Client: The target is a bacterial SIR2-like domain-containing protein: MKTFAYCAASFEKSVRRAAGVTPLLSPPVSFQGFLPEWLEGYDLLYFKLHGFPDQAYWYGDDWITAMSEELVRQSDLRETIVFVANCYLPESPMLKALLYAGAKAVIGGAGVNYARSKQVDGADLLGLYLRFFMQVGLSASNSLTLAKNRIRIKRKSMVKSDTLDFKIYRA

The starting nanobody, numbered sequentially, is: QVQLQESGGGLVQPGGSLRLSCAASGSIFSNDPMGWYRQAPGKQRELVAAIITESFTLYADSVKGRFTISRDNAKNTVYLQMNSLKPEDTAVYYCTAVLDSTERQYWGQGTQVTVSS

The predicted pose of the binder on its target:
């Protein structure tokens, strides 16, 4: 499963573990000089950037603008599944931009995903199992269900996680 | 440090059988999802079989009815029983798993299977 990952630099270790690839990091990467074709030709895009409600941007660390709605809309994401560990996915125009670009499915959650608490492992743990199940040929829907079930079992023994609110968005 | 190790590869004649094993060192794994992949020269790595739960297994169409994935939790080992082997099954076979205890995916080093007269 060919994967591209892009995250805030502080999330590098967690995203590398979950996505199984070396992520592009912001900083130093910003949306300026980022070519839309860098997102193309992958089975999975894995994002973990700072997202906010009603903003047409995602940020890296230090408020570097890492991605824009306009840049995403210029990409051809047909045949691509997108996993978004960012906060506030459906509350921002970024979700609609990904779907406009042709993404087969966008997986992510509303609200805060507790990125700086014990629940940080929840979103990337969901991403890890989701990617593994998709790699073995399961659909995005079945993979998300199975990944949630595995985290639900783990949650009973460790920490609460709001990653169980992650949904699949389709055009 | 956790490592996955494959064993049981080798040279076998067409129609023969092999049993591959995948074991974890440095951690107990039970009920963790696992997969067997293979890669032939000049080809992309492909899924062979996966065990998601004790009762949920998957097979590539090319191996259905010939290969069986199973787990022995007492031995901390997953097996791939390969029967009715064909020359096109010749590849390096890799196991992979996500271990709940470490929250990481691991790959083995691979074991060679050669099906030839």
């Amino acid at each position: 499963m060919k994967t591209f990952a892009y995250c805030a630099a502080s999330f590098e270790k967690s995203v590398r573990r979950a996505a199984g690839v070396t992520p592009l990091l912001s900083p130093p990467v910003s949306f300026q000089g980022f070519l839309p074709e860098w997102l193309e030709g992958y089975d999975l895009l894995y994002f973990k950037l700072h997202g906010f409600p009603d903003q047409a941007y995602w940020y890296g660390d230090d408020w570097i603008t890492a991605m824009s709605e306009e840049l995403v809309r210029q990409s051809d994401l047909r045949e691509t599944i997108v996993f978004v560990a960012n906060c506030y996915l459906p509350e921002s125009p970024m979700l609609k931009a990904l779907l406009y670009a042709g993404a087969k499915a966008v997986i992510g959650g509303a609200g805060v995903n507790y990125a700086r608490s014990k629940q940080v492992d929840g979103a990337d743990l969901l991403g890890l199992y989701l990617r593994f199940f998709m790699q073995v040929g399961l659909s995005a829907s079945n993979s998300l269900t199975l990944a949630k079930n595995r985290i639900r079992i783990k949650r009973k023994s460790m920490v609460k996680s709001d990653t169980l609110d992650f949904k699949i968005y389709r055009a | 440090q956790v490592q996955l190790q494959e064993s049981g590869g080798g040279l076998v004649q067409p129609g023969g059988s092999l049993r591959l094993s995948c074991a974890a060192s440095g951690s107990i794994f039970s009920n963790d999802p696992m997969g067997w992949y293979r890669q032939a020269p000049g080809k992309q790595r492909e899924l062979v079989a996966a065990i998601i739960t004790e009762s949920f297994t998957l097979y590539a169409d090319s191996v259905k009815g010939r290969f069986t994935i199973s787990r022995d939790n007492a031995k901390n080992t997953v097996y791939l029983q390969m029967n009715s082997l064909k020359p096109e099954d010749t590849a390096v076979y890799y196991c992979t798993a996500v271990l709940d205890s470490t929250e990481r995916q691991y790959w083995g080093q691979g074991t060679q299977v050669t099906v030839s007269s």

Consultant: All structures and binding outcomes here are computed, and none has been checked by experiment.

Client: The starting design is the template. What do N31R, V98W and R104W do?

Consultant: In CDR1, N31 makes a backbone hydrogen bond to target R150. In CDR3, V98 rests against target L128, Y129 and F132, and R104 against target R17. Predicted binding is much weaker, with no reliable pose. Tryptophan may crowd position 98, or R31 may repel R150.

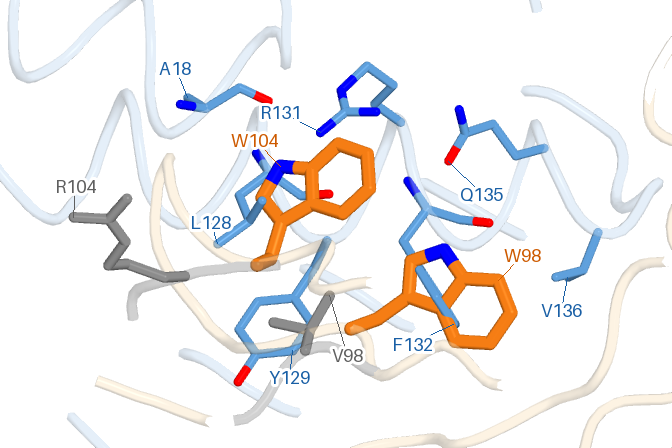
V98W and R104W overlaid on the template's pose near target L128, Y129 and F132, with old side chains gray, new ones orange and the target blue. Only one of the repeated predictions is pictured each time, with dashes for its possible hydrogen bonds; a bond that most other predictions lack is treated as absent in the text.

Client: What about P33V with Q105E?

Consultant: CDR1's P33 nestles against target Y129, F132 and F133, while CDR3's Q105 hydrogen-bonds to target R131 and touches F132. The result is a large predicted loss, and the nanobody has no clear placement. Proline's rigid ring may help shape the loop against those aromatics.

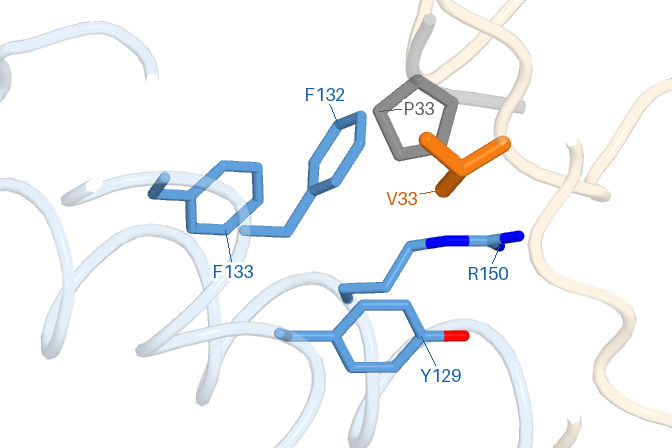
P33V beside target Y129, F132 and F133.

Client: And N31D, G35Y and E103A?

Consultant: N31 has its bond to target R150, and CDR1's G35 grazes target F132. CDR3's E103 contacts target L125 and forms a salt bridge with target K154. The modelled interaction gets far weaker, leaving no trustworthy pose. Tyrosine may not fit where glycine was, and alanine cannot form a salt bridge.

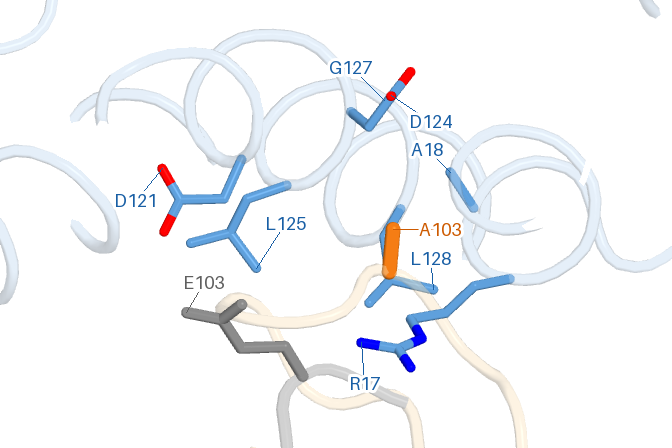
E103A overlaid on the template's pose near target D124, L125 and L128.

Client: Suppose E103A comes with R104E?

Consultant: E103 pairs with target K154, while R104 sits beside the like-charged target R17. This is predicted to impair binding severely, and no dependable pose emerges. Any relief of repulsion apparently cannot offset losing the original side chains.

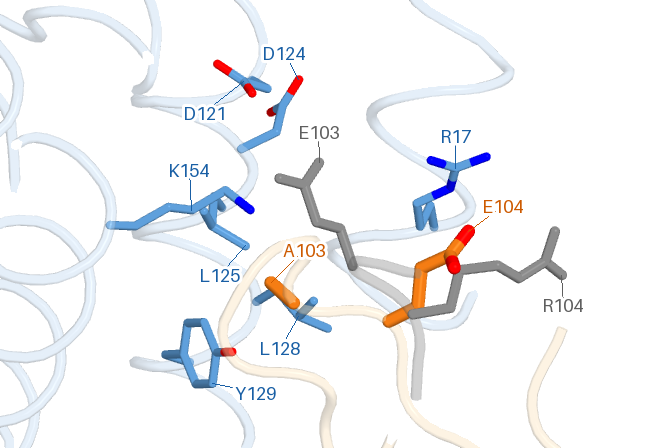
E103A and R104E overlaid on the template's pose near target R17, L125 and K154.

Client: How does N31D with I52V fare?

Consultant: N31 bonds to target R150, and CDR2's I52 lies against target F133 and L146. Predicted binding is stronger, so this becomes the template. D31 keeps the backbone bond and adds salt bridges to target R150 and K154. V52 retains only F133, and binder T96 loses contact with target F132. An acid suits that basic patch, though either change could contribute.

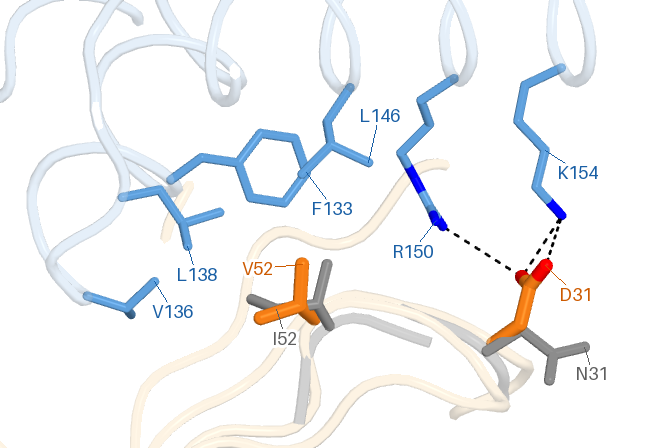
I52V and N31D with target F133, L146, R150 and K154.

Client: On that template, what about V98I and E103A?

Consultant: V98 touches target L128, Y129 and F132. E103 now hydrogen-bonds to target S117 and the Q119 backbone, contacts V120 and L125, and pairs with R155. There is a steep predicted loss, without a credible pose. Removing that polar network is a plausible cause, though isoleucine may also fit poorly.

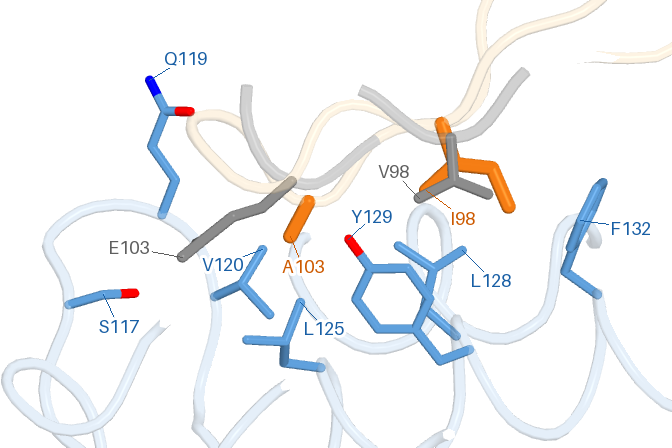
E103A and V98I near target S117, Q119, L125 and F132.

Client: What do P33V and Q105E do on this template?

Consultant: P33 touches target R150 as well as the three aromatics, and Q105 still meets target R131 and F132. The pair is predicted to diminish binding sharply, with no settled placement. Even beside an arginine, the added acid does not rescue it.

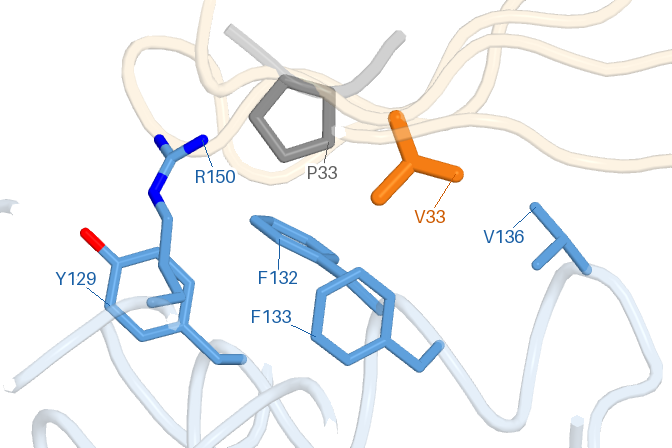
P33V with target Y129, F132, F133 and R150.

Client: And L58V with V98Y?

Consultant: CDR2's L58 covers target V136 and L138, and V98 sits against target L128, Y129 and F132. Predicted binding is far weaker, and the pose is unresolved. Shortening one side chain and enlarging the other may spoil a close hydrophobic fit.

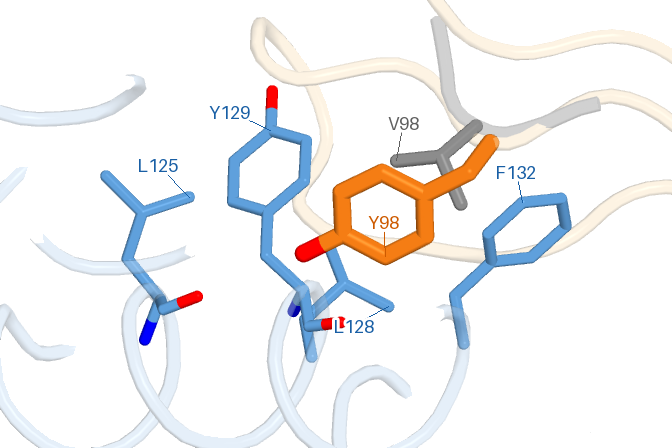
V98Y overlaid on the template's pose near target L128, Y129 and F132.

Client: What happens with F56N and T102D?

Consultant: CDR2's F56 leans on target L138, while CDR3's T102 only brushes target R17 and Q119. The modelled interaction gets much weaker and yields no reliable arrangement. Polar asparagine may suit that greasy spot poorly, or aspartate may disturb CDR3.

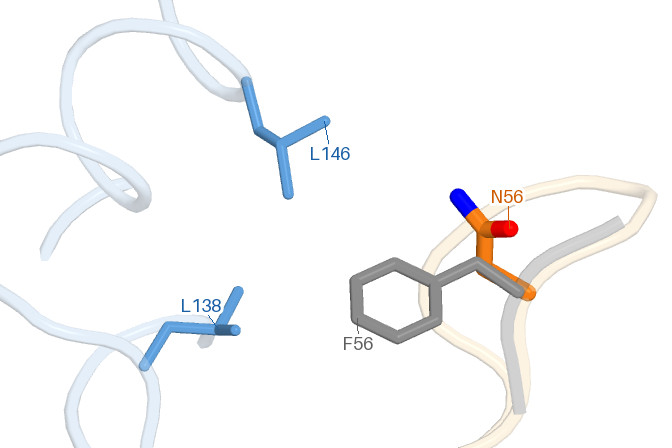
F56N beside target L138 and L146.

Client: What about D31N and F56Y?

Consultant: D31 forms salt bridges with target R150 and K154, and F56 touches target L138. Predicted binding is essentially unchanged, so the template stays. N31 keeps only the backbone bond, Y56 reaches target L138 and L146, and binder T96 regains target F132. Extra packing may balance the lost bridges, or neither may matter much.

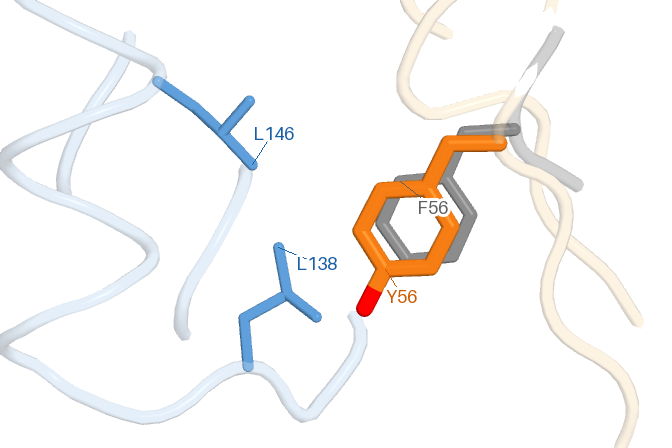
F56Y beside target L138 and L146.

Client: How about P33V, V98I and E103A together?

Consultant: P33 and V98 share target Y129 and F132, and E103 holds the target's S117, Q119 and R155. This trial brings a large predicted loss. The pose shifts: V33 loses target F133 and R150, I98 keeps valine's partners, and A103 touches only target L125. Binder D31 and D32 lose their bridges to target R150, though D32 gains one to K154. Lost anchoring in both loops probably lets the nanobody slip.

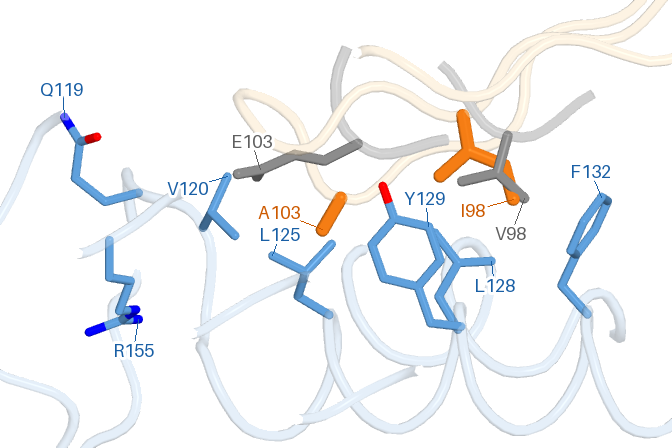
E103A and V98I near target Q119, L125, F132 and R155.

Client: And P33Y, V98M and E103K?

Consultant: P33 and V98 lie on the target's aromatic patch, and E103 pairs with target R155. These changes are predicted to impair binding greatly, and no convincing pose remains. Lysine would face a like charge, while the larger residues may crowd the patch.

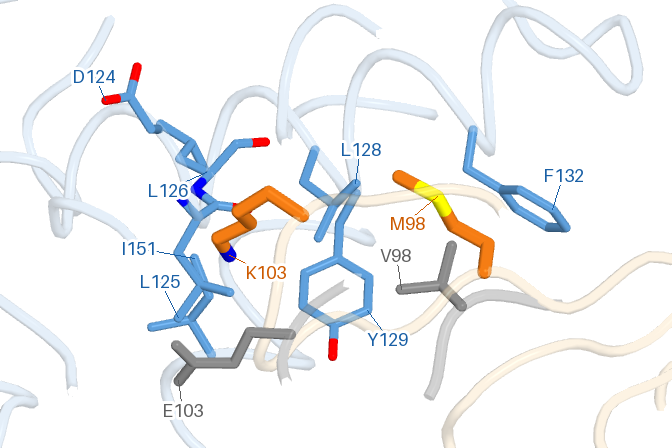
E103K and V98M overlaid on the template's pose near target L125, Y129 and F132.

Client: What do P33V, T53K and R104H give?

Consultant: P33 contacts the target's aromatics and R150, CDR2's T53 skims target L146, and R104 adjoins target R17. Predicted binding is much weaker, with the placement uncertain. Proline's loss is a recurring suspect, although it is never tested alone.

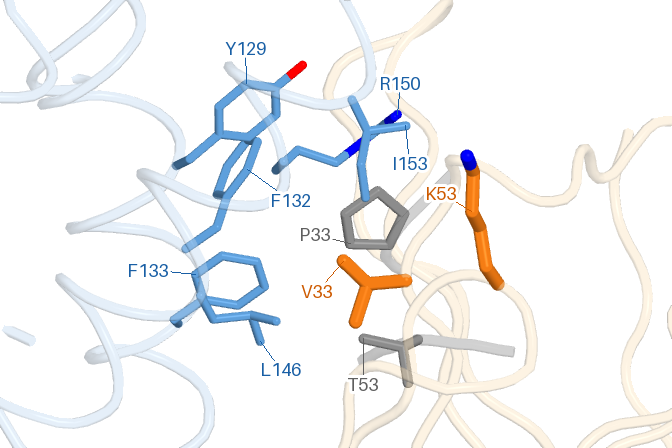
P33V and T53K near target F133, L146 and R150.

Client: What about D100E with S101L?

Consultant: In CDR3, D100 hydrogen-bonds to target Y129, pairs with R150 and touches K154, while S101 has no lasting contact. The modelled interaction gets far weaker, with no firm pose. The charge is preserved, so side-chain reach or loop shape may be responsible.

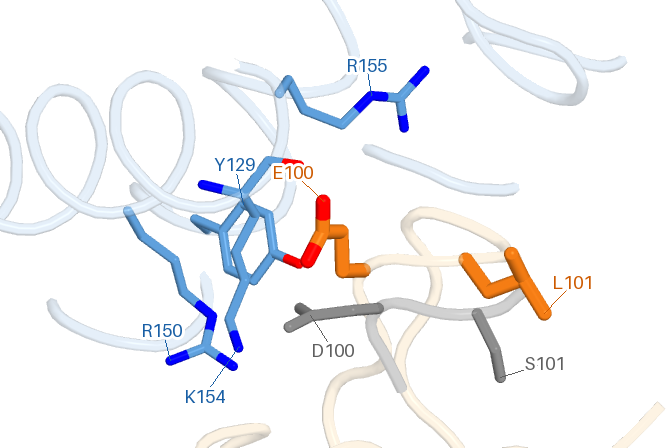
D100E and S101L overlaid on the template's pose near target Y129, R150 and K154.

Client: And D31E, T53N and F56L?

Consultant: D31 bridges target R150 and K154, T53 skims target L146, and F56 rests on target L138. The combination is predicted to boost binding and becomes the template. E31 keeps the backbone bond to R150 and the bridge to K154 only, while N53 and L56 merely brush L146. Binder D100 trades its R150 bridge for one to target K118 and gains a backbone bond to target R155, and binder T96 regains target F132. The changed residues' own contacts don't explain the gain, which may come from CDR3 settling differently.

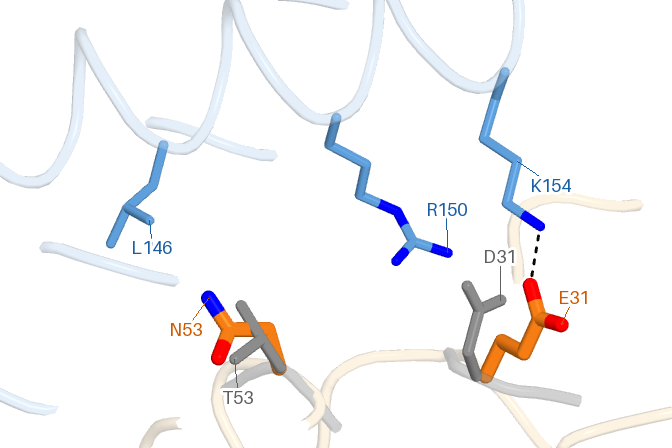
D31E and T53N near target L146, R150 and K154.

Client: Which design is best overall?

Consultant: That one, carrying N31E, I52V, T53N and F56L. Its interface is confidently modelled, and predicted binding is much stronger than at the start.

Its sequence is: QVQLQESGGGLVQPGGSLRLSCAASGSIFSEDPMGWYRQAPGKQRELVAAIVNESLTLYADSVKGRFTISRDNAKNTVYLQMNSLKPEDTAVYYCTAVLDSTERQYWGQGTQVTVSS

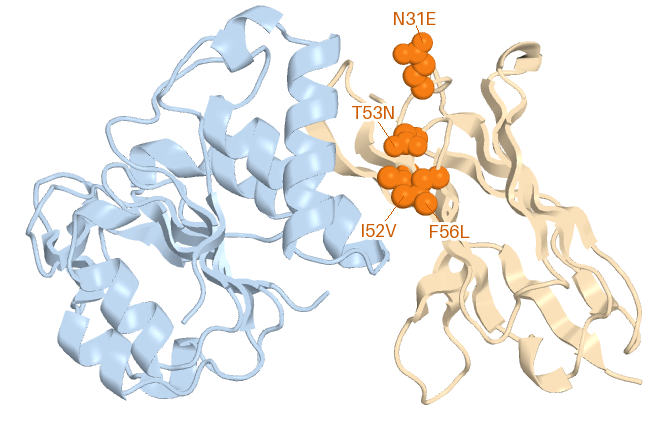
The final complex, with the target pale blue, the binder pale orange and side chains differing from the start as orange spheres.

Client: So what does this target want from a binder?

Consultant: The predictions favor compact hydrophobic residues at the center. Binder P33, T96 and V98 cover the helical patch of target L128, Y129, F132 and F133, while binder L47, A50, V52 and L58 extend that cover over target F133, V136 and L138.

Around it, they favor acids facing basic residues. Binder E31 and D32 meet target K154 and R150, binder D100 pairs with target K118 and R155, and binder E103 grips R155 and the target loop from S117 to V120. Binder Y37 and Q105 add hydrogen bonds to target Q135, and Q105 also to R131.

Position 31 accepts asparagine or an acid, and 56 accepts phenylalanine, tyrosine or leucine. The predictions argue against replacing P33, enlarging V98 or removing E103's charge, although those changes always come with others, so their individual costs remain inferences.